# Designing a nanobody against ThiS

The target is the thiamine biosynthesis protein ThiS from Desulfobacterales.

Target sequence: MIIQFNGLEETIPRGLTISQLIEFFKEGDPHVIVEQNHRYIYPKDYDKCMVMENDKIEFINPDLGG

Starting nanobody, numbered sequentially along the chain: QVQLQESGGGLVQPGGSLRLSCAASGSTSSIVFTGWYRQVPGKERELVATISRGGKTFFADSARGRFTISRGNAKNTVYLQMNNLKPEDTAVYYCWSLSRSSSITTTWGQGTQVTVSS

A model of the two together, with the target as the first chain:
């Protein structure tokens, strides 16, 4: 399926959660902030929140300087 | 590039067990996820289990508690241990990998049939 990840089109298989995307892209970084379709996703929901076709996913680094 | 070789499928009675293997070769250092999807004819492929490079595992609800996923000592082979199999587990099981290098690449194995029938 196709998603928009940080403004870029990516092709990934179906059935992945936000938690799995964080593991894939950020090695499980607990400090990443996630938006799915302009809605913040709380960490307690990462394991339950499925990535869907054409989702706009934004991973935001709250500490841009380090 | 990555190549995946599956094995271990077959016919089994309800309540039985099978162990699927997936051997990866090629650019295996770029693999972040390895796992298993399954497909029943007329349906889309559905996730069964994943294991990350760091060893973190994820399971679909249908698999949780009955299946385990592990990595072999050489880390290029992933196993799916399927226990207490039921007729609804009958499907073609595909090994897959998700790699991250300059781009994201999904690789699929050829599929192995698992049939659970009395």
């Amino acid at each position: 399926m196709i998603i928009q990840f940080n403004g870029l089109e990516e092709t990934i298989p179906r059935g992945l959660t936000i938690s799995q995307l964080i593991e894939f892209f950020k090695e499980g970084d607990p400090h990443v902030i996630v938006e799915q379709n302009h809605r913040y996703i709380y960490p307690k929901d990462y394991d339950k929140c499925m990535v869907m076709e054409n989702d706009k996913i934004e991973f935001i680094n709250p500490d841009l300087g380090g | 590039q990555v190549q995946l070789q599956e094995s271990g499928g077959g016919l089994v009675q309800p309540g039985g067990s099978l162990r699927l293997s997936c051997a990866a070769s090629g650019s295996t250092s770029s693999i972040v996820f390895t796992g298993w999807y399954r497909q029943v004819p007329g349906k889309e492929r559905e996730l069964v289990a994943t294991i990350s490079r760091g060893g973190k595992t994820f399971f679909a609800d249908s698999a949780r508690g009955r299946f385990t996923i592990s990595r072999g000592n050489a880390k290029n082979t992933v196993y799916l241990q399927m226990n207490n199999l039921k007729p609804e587990d009958t499907a073609v099981y595909y090994c897959w990998s998700l790699s991250r290098s300059s781009s994201i690449t999904t690789t699929w194995g050829q599929g192995t049939q698992v049939t659970v029938s009395s």

All structures and binding effects here are inferred by computation, not observed in experiments.

## Design 1

What happens when the binder's phenylalanine 33 changes to leucine, leucine 98 to methionine and isoleucine 104 to valine?

The combination is predicted to boost binding and becomes the working design. In the binder's CDR3 loop, Met98 keeps leucine's contacts with target Pro13 and Phe24 and adds Ile12 and Leu16, perhaps because its longer, flexible chain suits this hydrophobic patch. Val104 still rests against target Glu10, Phe24 and Phe25. In CDR1, Leu33 retains target Phe24 but gives up Gln20 and Glu23, while binder Arg53 gains a salt bridge to target Glu27. No single change can claim the credit.

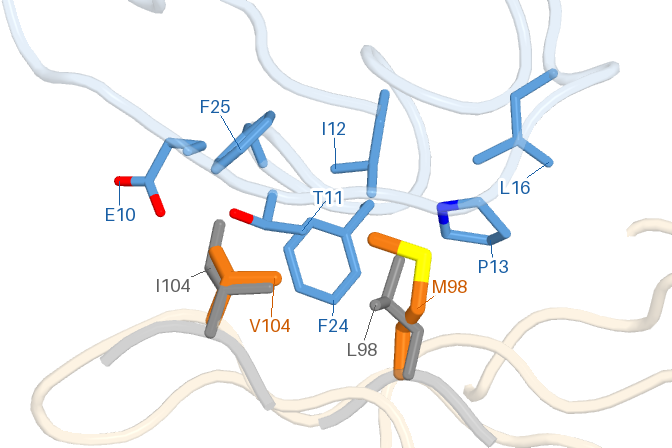
Isoleucine 104 to valine and leucine 98 to methionine near target Glu10, Pro13 and Phe24, with old side chains gray, new ones orange and target residues blue. These views use one predicted model apiece and draw its polar contacts as dashes; the text goes by what most predictions agree on, which may be fewer bonds.

## Design 2

How does the binder fare with leucine 33 to tryptophan, tryptophan 96 to phenylalanine and valine 104 to isoleucine?

These changes are predicted to diminish binding sharply, and no reliable complex emerges. Tryptophan may be too bulky where Leu33 met target Phe24, and a smaller ring at CDR3 position 96 may cover target Pro13 and Leu16 less well.

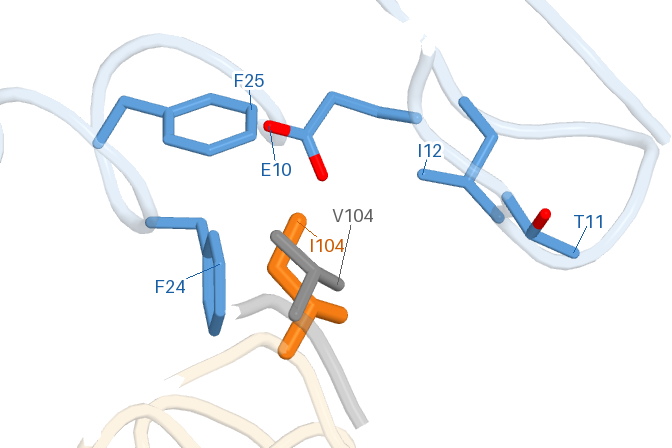
Valine 104 to isoleucine beside target Glu10, Phe24 and Phe25.

## Design 3

What follows from changing leucine 33 to tyrosine and, in CDR2, arginine 53 to glycine?

Predicted binding is greatly diminished, with the binder's placement left uncertain. Glycine cannot form arginine's salt bridge to target Glu27, and tyrosine brings a hydroxyl that might lack a partner near target Phe24. Either could be responsible.

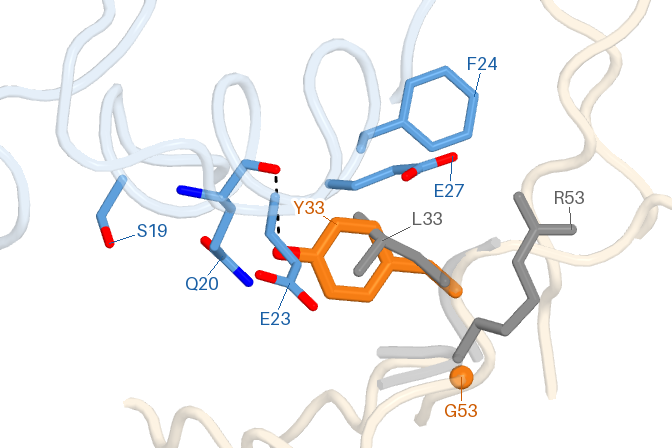
Leucine 33 to tyrosine and arginine 53 to glycine near target Glu23, Phe24 and Glu27.

## Design 4

What about valine 32 to serine, in CDR1, with valine 104 to isoleucine?

The pair is predicted to diminish binding. Both residues keep their target partners, though binder Met98 loses target Pro13. Polar serine is probably a poorer neighbor than valine for target Phe24, but the contacts do not settle the cause.

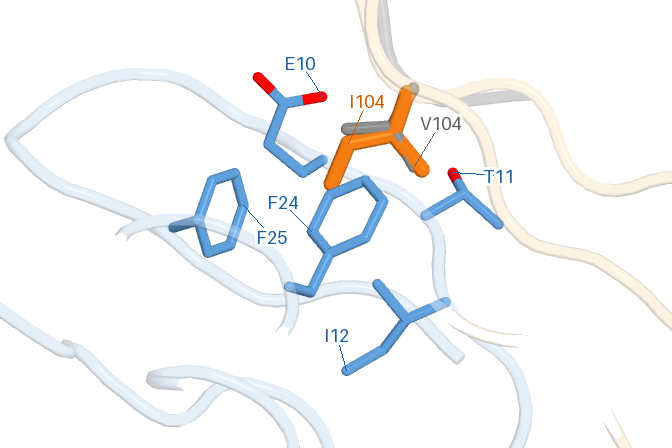
Valine 104 to isoleucine near target Glu10, Ile12 and Phe25.

## Design 5

Where do leucine 33 to glutamate, serine 52 to phenylalanine and serine 99 to glutamate lead?

Together they are predicted to diminish binding severely, leaving no convincing arrangement. In CDR2, Ser52 was hydrogen-bonded to target Glu23, and a large ring may not fit there. Leu33 lay against target Phe24 and Ser99 just grazed it, so both glutamates would bring charge toward a nonpolar surface.

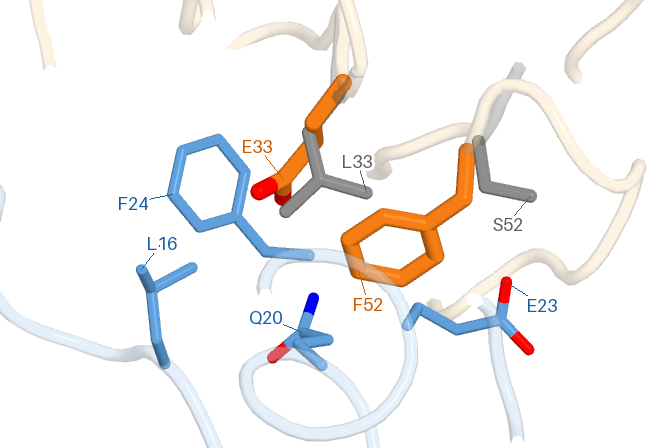
Serine 52 to phenylalanine and leucine 33 to glutamate, laid onto the earlier design's pose near target Glu23 and Phe24.

## Design 6

How does CDR3 respond to methionine 98 to phenylalanine and serine 99 to arginine?

The changes are expected to diminish binding greatly, and the complex cannot be modelled reliably. A rigid ring may be unable to follow methionine's path among target Ile12, Pro13, Leu16 and Phe24. Arginine also adds bulk and charge at the edge of that patch.

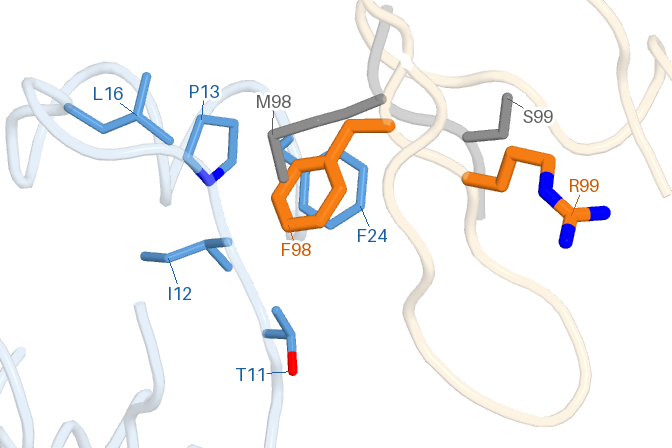
Methionine 98 to phenylalanine and serine 99 to arginine near target Pro13, Leu16 and Phe24.

## Design 7

What do serine 52 to glycine and valine 104 to lysine do?

They are predicted to diminish binding. Gly52 loses the hydrogen bond to target Glu23 and hardly reaches it. Lys104 makes no lasting contact, even with the oppositely charged target Glu10, suggesting that valine's nonpolar packing is more useful here. Binder Lys56 trades target Glu23 for a salt bridge to Asp47, and binder Met98 loses target Pro13.

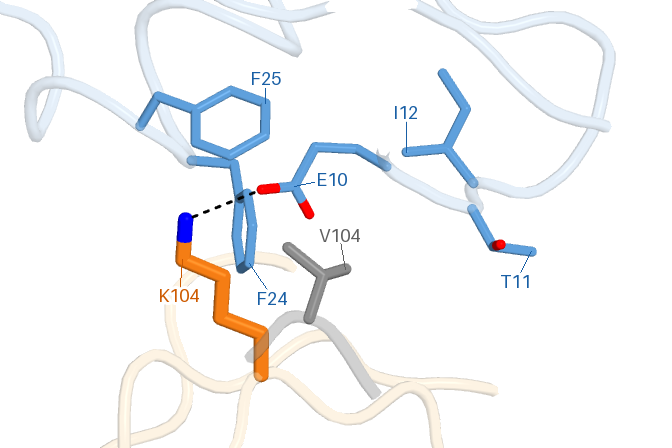
Valine 104 to lysine beside target Glu10, Phe24 and Phe25.

## Design 8

What comes of serine 52 to aspartate, phenylalanine 58 to histidine and serine 99 to lysine?

Binding is predicted to diminish steeply. Asp52 replaces a hydrogen bond with a negative charge next to target Glu23, a likely repulsion. In CDR2, Phe58 covered Ser19, Gln20 and Glu23 on the target's helix, whereas histidine reaches only Gln20. Lys99, like serine, merely brushes target Phe24, and binder Arg53 loses its salt bridge.

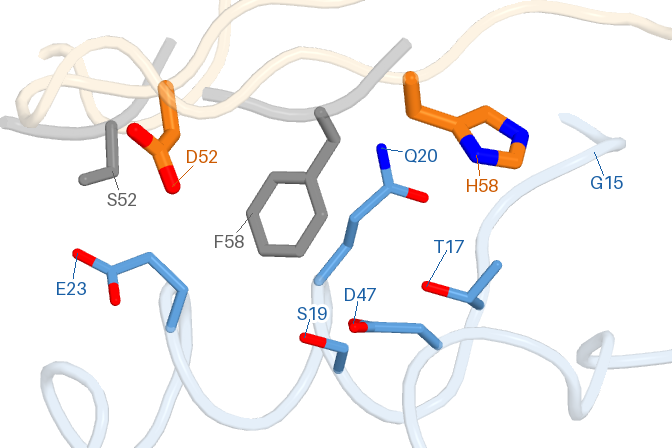
Phenylalanine 58 to histidine and serine 52 to aspartate near target Ser19, Gln20 and Glu23.

## Design 9

What if methionine 98 changes to isoleucine and valine 104 to tyrosine?

This is predicted to diminish binding substantially, with no dependable fit to the target. Shorter, branched isoleucine may not match methionine's reach to target Ile12 and Leu16. Tyrosine may crowd the space valine occupied beside target Phe24 and Phe25.

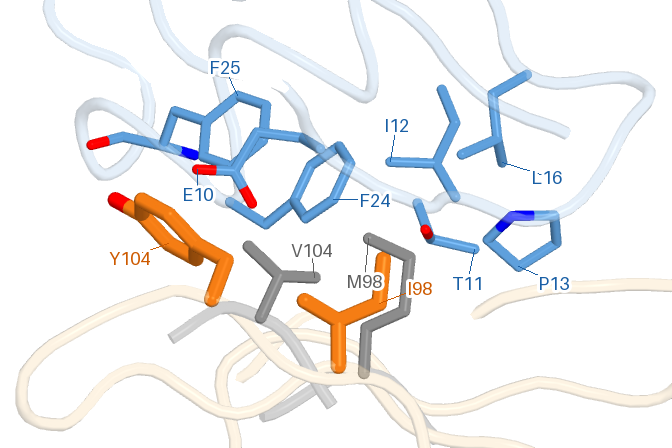
Valine 104 to tyrosine and methionine 98 to isoleucine near target Ile12, Leu16, Phe24 and Phe25.

## Design 10

How do leucine 33 to glutamine, lysine 56 to arginine and arginine 100 to leucine work together?

The trio is predicted to diminish binding sharply and yields no trustworthy structure. Glutamine makes a nonpolar contact with target Phe24 polar, while arginine enlarges the charged group beside target Glu23. In CDR3, Arg100 lay against target Phe24 and Phe25 and hydrogen-bonded to Phe24's backbone, a bond leucine's side chain cannot make. These effects cannot be separated.

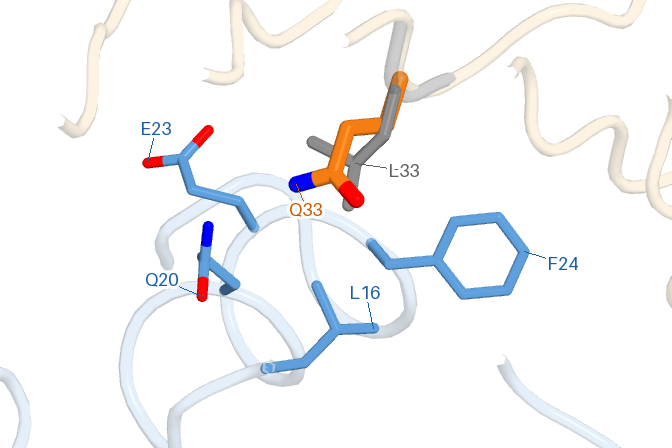
Leucine 33 to glutamine, laid onto the earlier design's pose near target Gln20, Glu23 and Phe24.

## Design 11

What results from leucine 33 to phenylalanine and glycine 54 to serine?

The pair is predicted to boost binding, so this is now the working design. The restored Phe33 spans target Gln20, Glu23 and Phe24, where leucine reached only Phe24. In CDR2, Gly54 had no stable contact, but serine hydrogen-bonds to target Glu23, a natural pairing of hydroxyl and carboxylate. Binder Val104 also gains a backbone hydrogen bond to target Glu10. Both changes plausibly help.

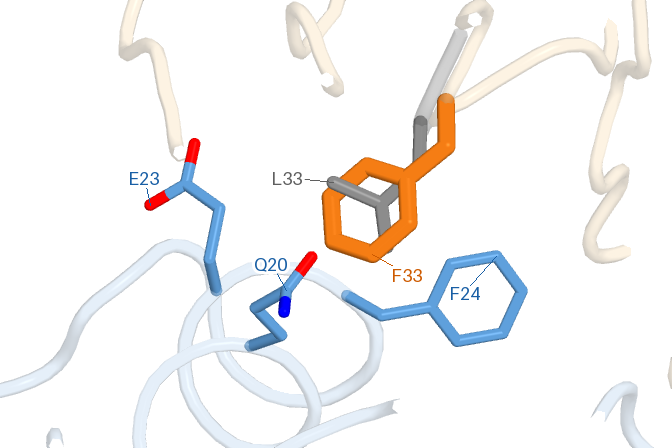
Leucine 33 to phenylalanine beside target Gln20, Glu23 and Phe24.

## Design 12

What happens with valine 32 to isoleucine and arginine 100 to isoleucine?

A large drop in binding is predicted, and the binder finds no clear position. Val32 already met target Phe24, so an extra carbon may crowd it. Ile100 branches close to the backbone and may fit target Phe24 and Phe25 poorly.

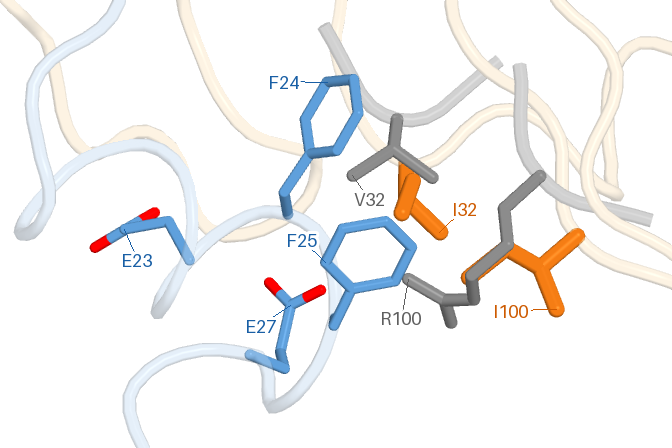
Arginine 100 to isoleucine and valine 32 to isoleucine near target Phe24 and Phe25.

## Design 13

How about serine 52 to alanine with arginine 100 to leucine?

These changes are predicted to boost binding, and both enter the working design. Ala52 still sits against target Glu23, and Leu100 against target Phe24 and Phe25, although each loses a hydrogen bond. Leucine may suit those rings better than charged arginine, and binder Ser54 still supplies a hydrogen bond to Glu23. Leu100 also appeared in design 10, so that result probably reflects the surrounding residues.

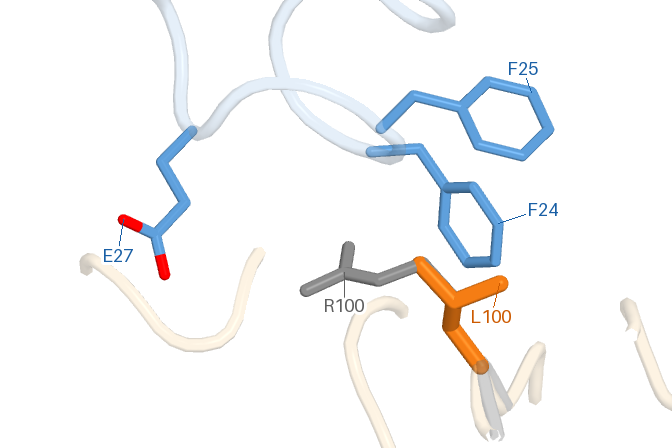
Arginine 100 to leucine beside target Phe24, Phe25 and Glu27.

## Design 14

What is the effect of phenylalanine 58 to glutamate and threonine 106 to valine?

They are computed to diminish binding greatly, leaving the complex ill-defined. Glutamate removes the ring covering target Ser19, Gln20 and Glu23 and could repel Glu23. Thr106, in CDR3, only skimmed target Thr11 and Pro13, making position 58 the likelier cause.

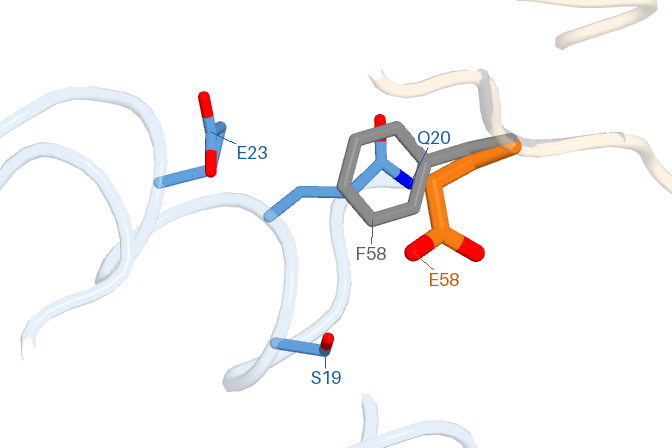
Phenylalanine 58 to glutamate, laid onto the earlier design's pose near target Ser19, Gln20 and Glu23.

## Design 15

Where do phenylalanine 33 to alanine and valine 104 to leucine leave the binder?

Its predicted binding is much diminished. Little Ala33 keeps target Phe24 but loses Gln20 and Glu23. Leu104 loses target Phe24 and the backbone hydrogen bond to Glu10. Binder Met98 exchanges target Pro13 and Leu16 for Phe25, suggesting that the wider interface shifts.

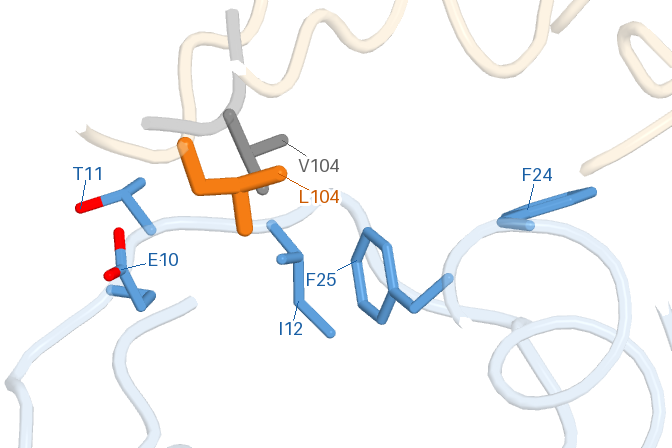
Valine 104 to leucine near target Glu10, Phe24 and Phe25.

## Design 16

What follows from valine 32 to isoleucine, lysine 56 to proline and serine 99 to valine?

The set is predicted to diminish binding severely, with no credible bound structure. Proline removes lysine's contact with target Glu23 and may distort CDR2. The other changes add bulk near target Phe24, where room may be limited.

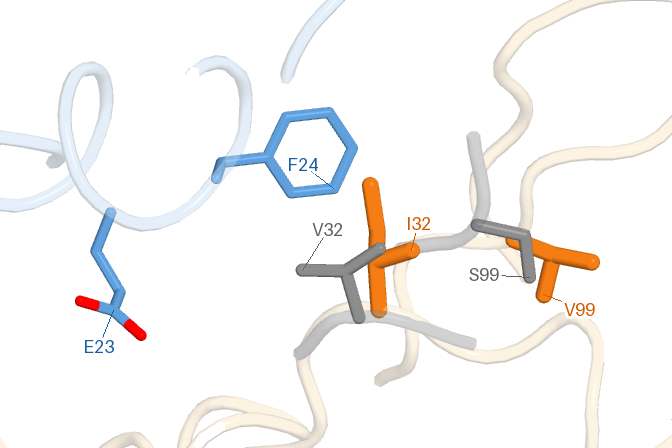
Valine 32 to isoleucine and serine 99 to valine, laid onto the earlier design's pose near target Glu23 and Phe24.

## Design 17

What do phenylalanine 33 to serine and serine 54 to lysine bring?

They are predicted to diminish binding substantially. Ser33 retains only target Phe24, and Lys54 trades the hydrogen bond to target Glu23 for a salt bridge to Glu27. Binder Met98 loses target Pro13 and Leu16, and binder Leu100 loses Phe24. The new salt bridge apparently cannot offset these losses.

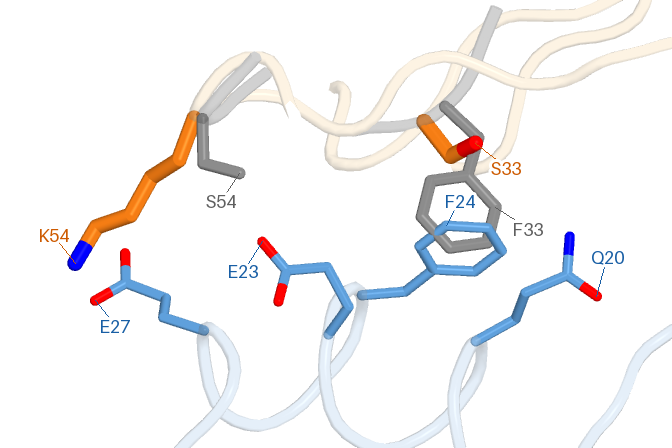
Phenylalanine 33 to serine and serine 54 to lysine near target Glu23, Phe24 and Glu27.

## Design 18

How does the binder take phenylalanine 33 to valine and leucine 100 to isoleucine?

Binding is expected to diminish sharply. Val33 contacts only target Phe24, and Ile100 only Phe25. Binder Phe58 also lets go of target Ser19 and Glu23, and binder Met98 of Pro13. Both replacements are hydrophobic, so size and shape seem to matter too.

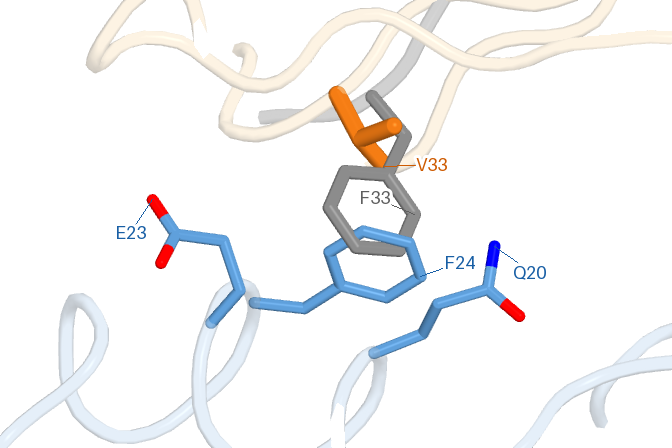
Phenylalanine 33 to valine beside target Gln20, Glu23 and Phe24.

## Design 19

What happens in CDR2 with threonine 50 to leucine, serine 54 to asparagine and phenylalanine 58 to lysine?

The combination is predicted to diminish binding greatly, and no reliable complex forms. Leucine cannot make threonine's hydrogen bond to target Gln20, asparagine may not reproduce serine's bond to target Glu23, and lysine lacks the flat ring that covered the helix.

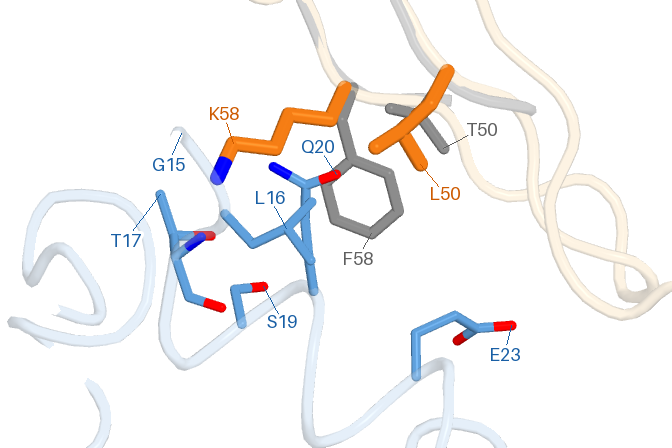
Phenylalanine 58 to lysine and threonine 50 to leucine, laid onto the earlier design's pose near target Ser19, Gln20 and Glu23.

## What the predictions favor

Design 13 is the best overall. It carries Ala52, Ser54, Met98, Leu100 and Val104 and is predicted to bind far better than the starting nanobody, with moderate confidence in the modelled interface.

Final sequence: QVQLQESGGGLVQPGGSLRLSCAASGSTSSIVFTGWYRQVPGKERELVATIARSGKTFFADSARGRFTISRGNAKNTVYLQMNNLKPEDTAVYYCWSMSLSSSVTTTWGQGTQVTVSS

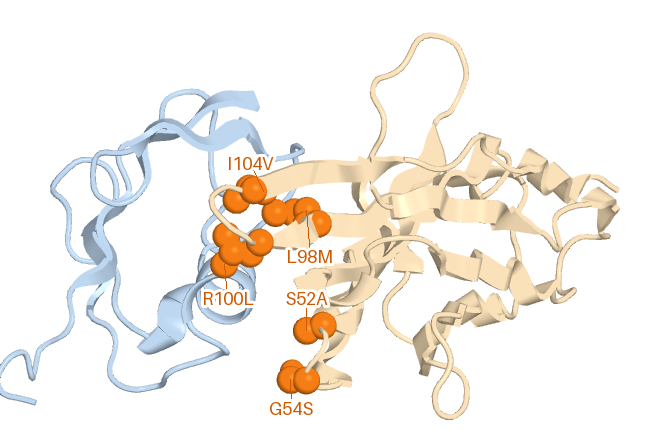
The final complex, with the target pale blue, the binder pale orange and side chains that differ from the start as orange spheres.

Around target Phe24 and Phe25, the predictions favor closely fitted nonpolar side chains on the binder: Val32, Leu100 and Val104, with flexible Met98 extending to target Ile12, Pro13 and Leu16.

Along the target's helix, they favor Phe33 and Phe58 for coverage, small Ala52 beside Glu23, and hydroxyls at Thr50 and Ser54 to hydrogen-bond with Gln20 and Glu23. Binder Trp96 and framework Tyr37 and Trp108 meet target Pro13, while Tyr37 and Glu44 make polar contacts with target Arg14, though those framework residues were never varied.

Because changes always came in groups, the cautions are inferences. The predictions argue against negative charge near target Glu23, very small or polar residues at binder position 33, extra bulk at 32, 99 or 104, isoleucine at 98 or 100, and losing the phenylalanine at 58.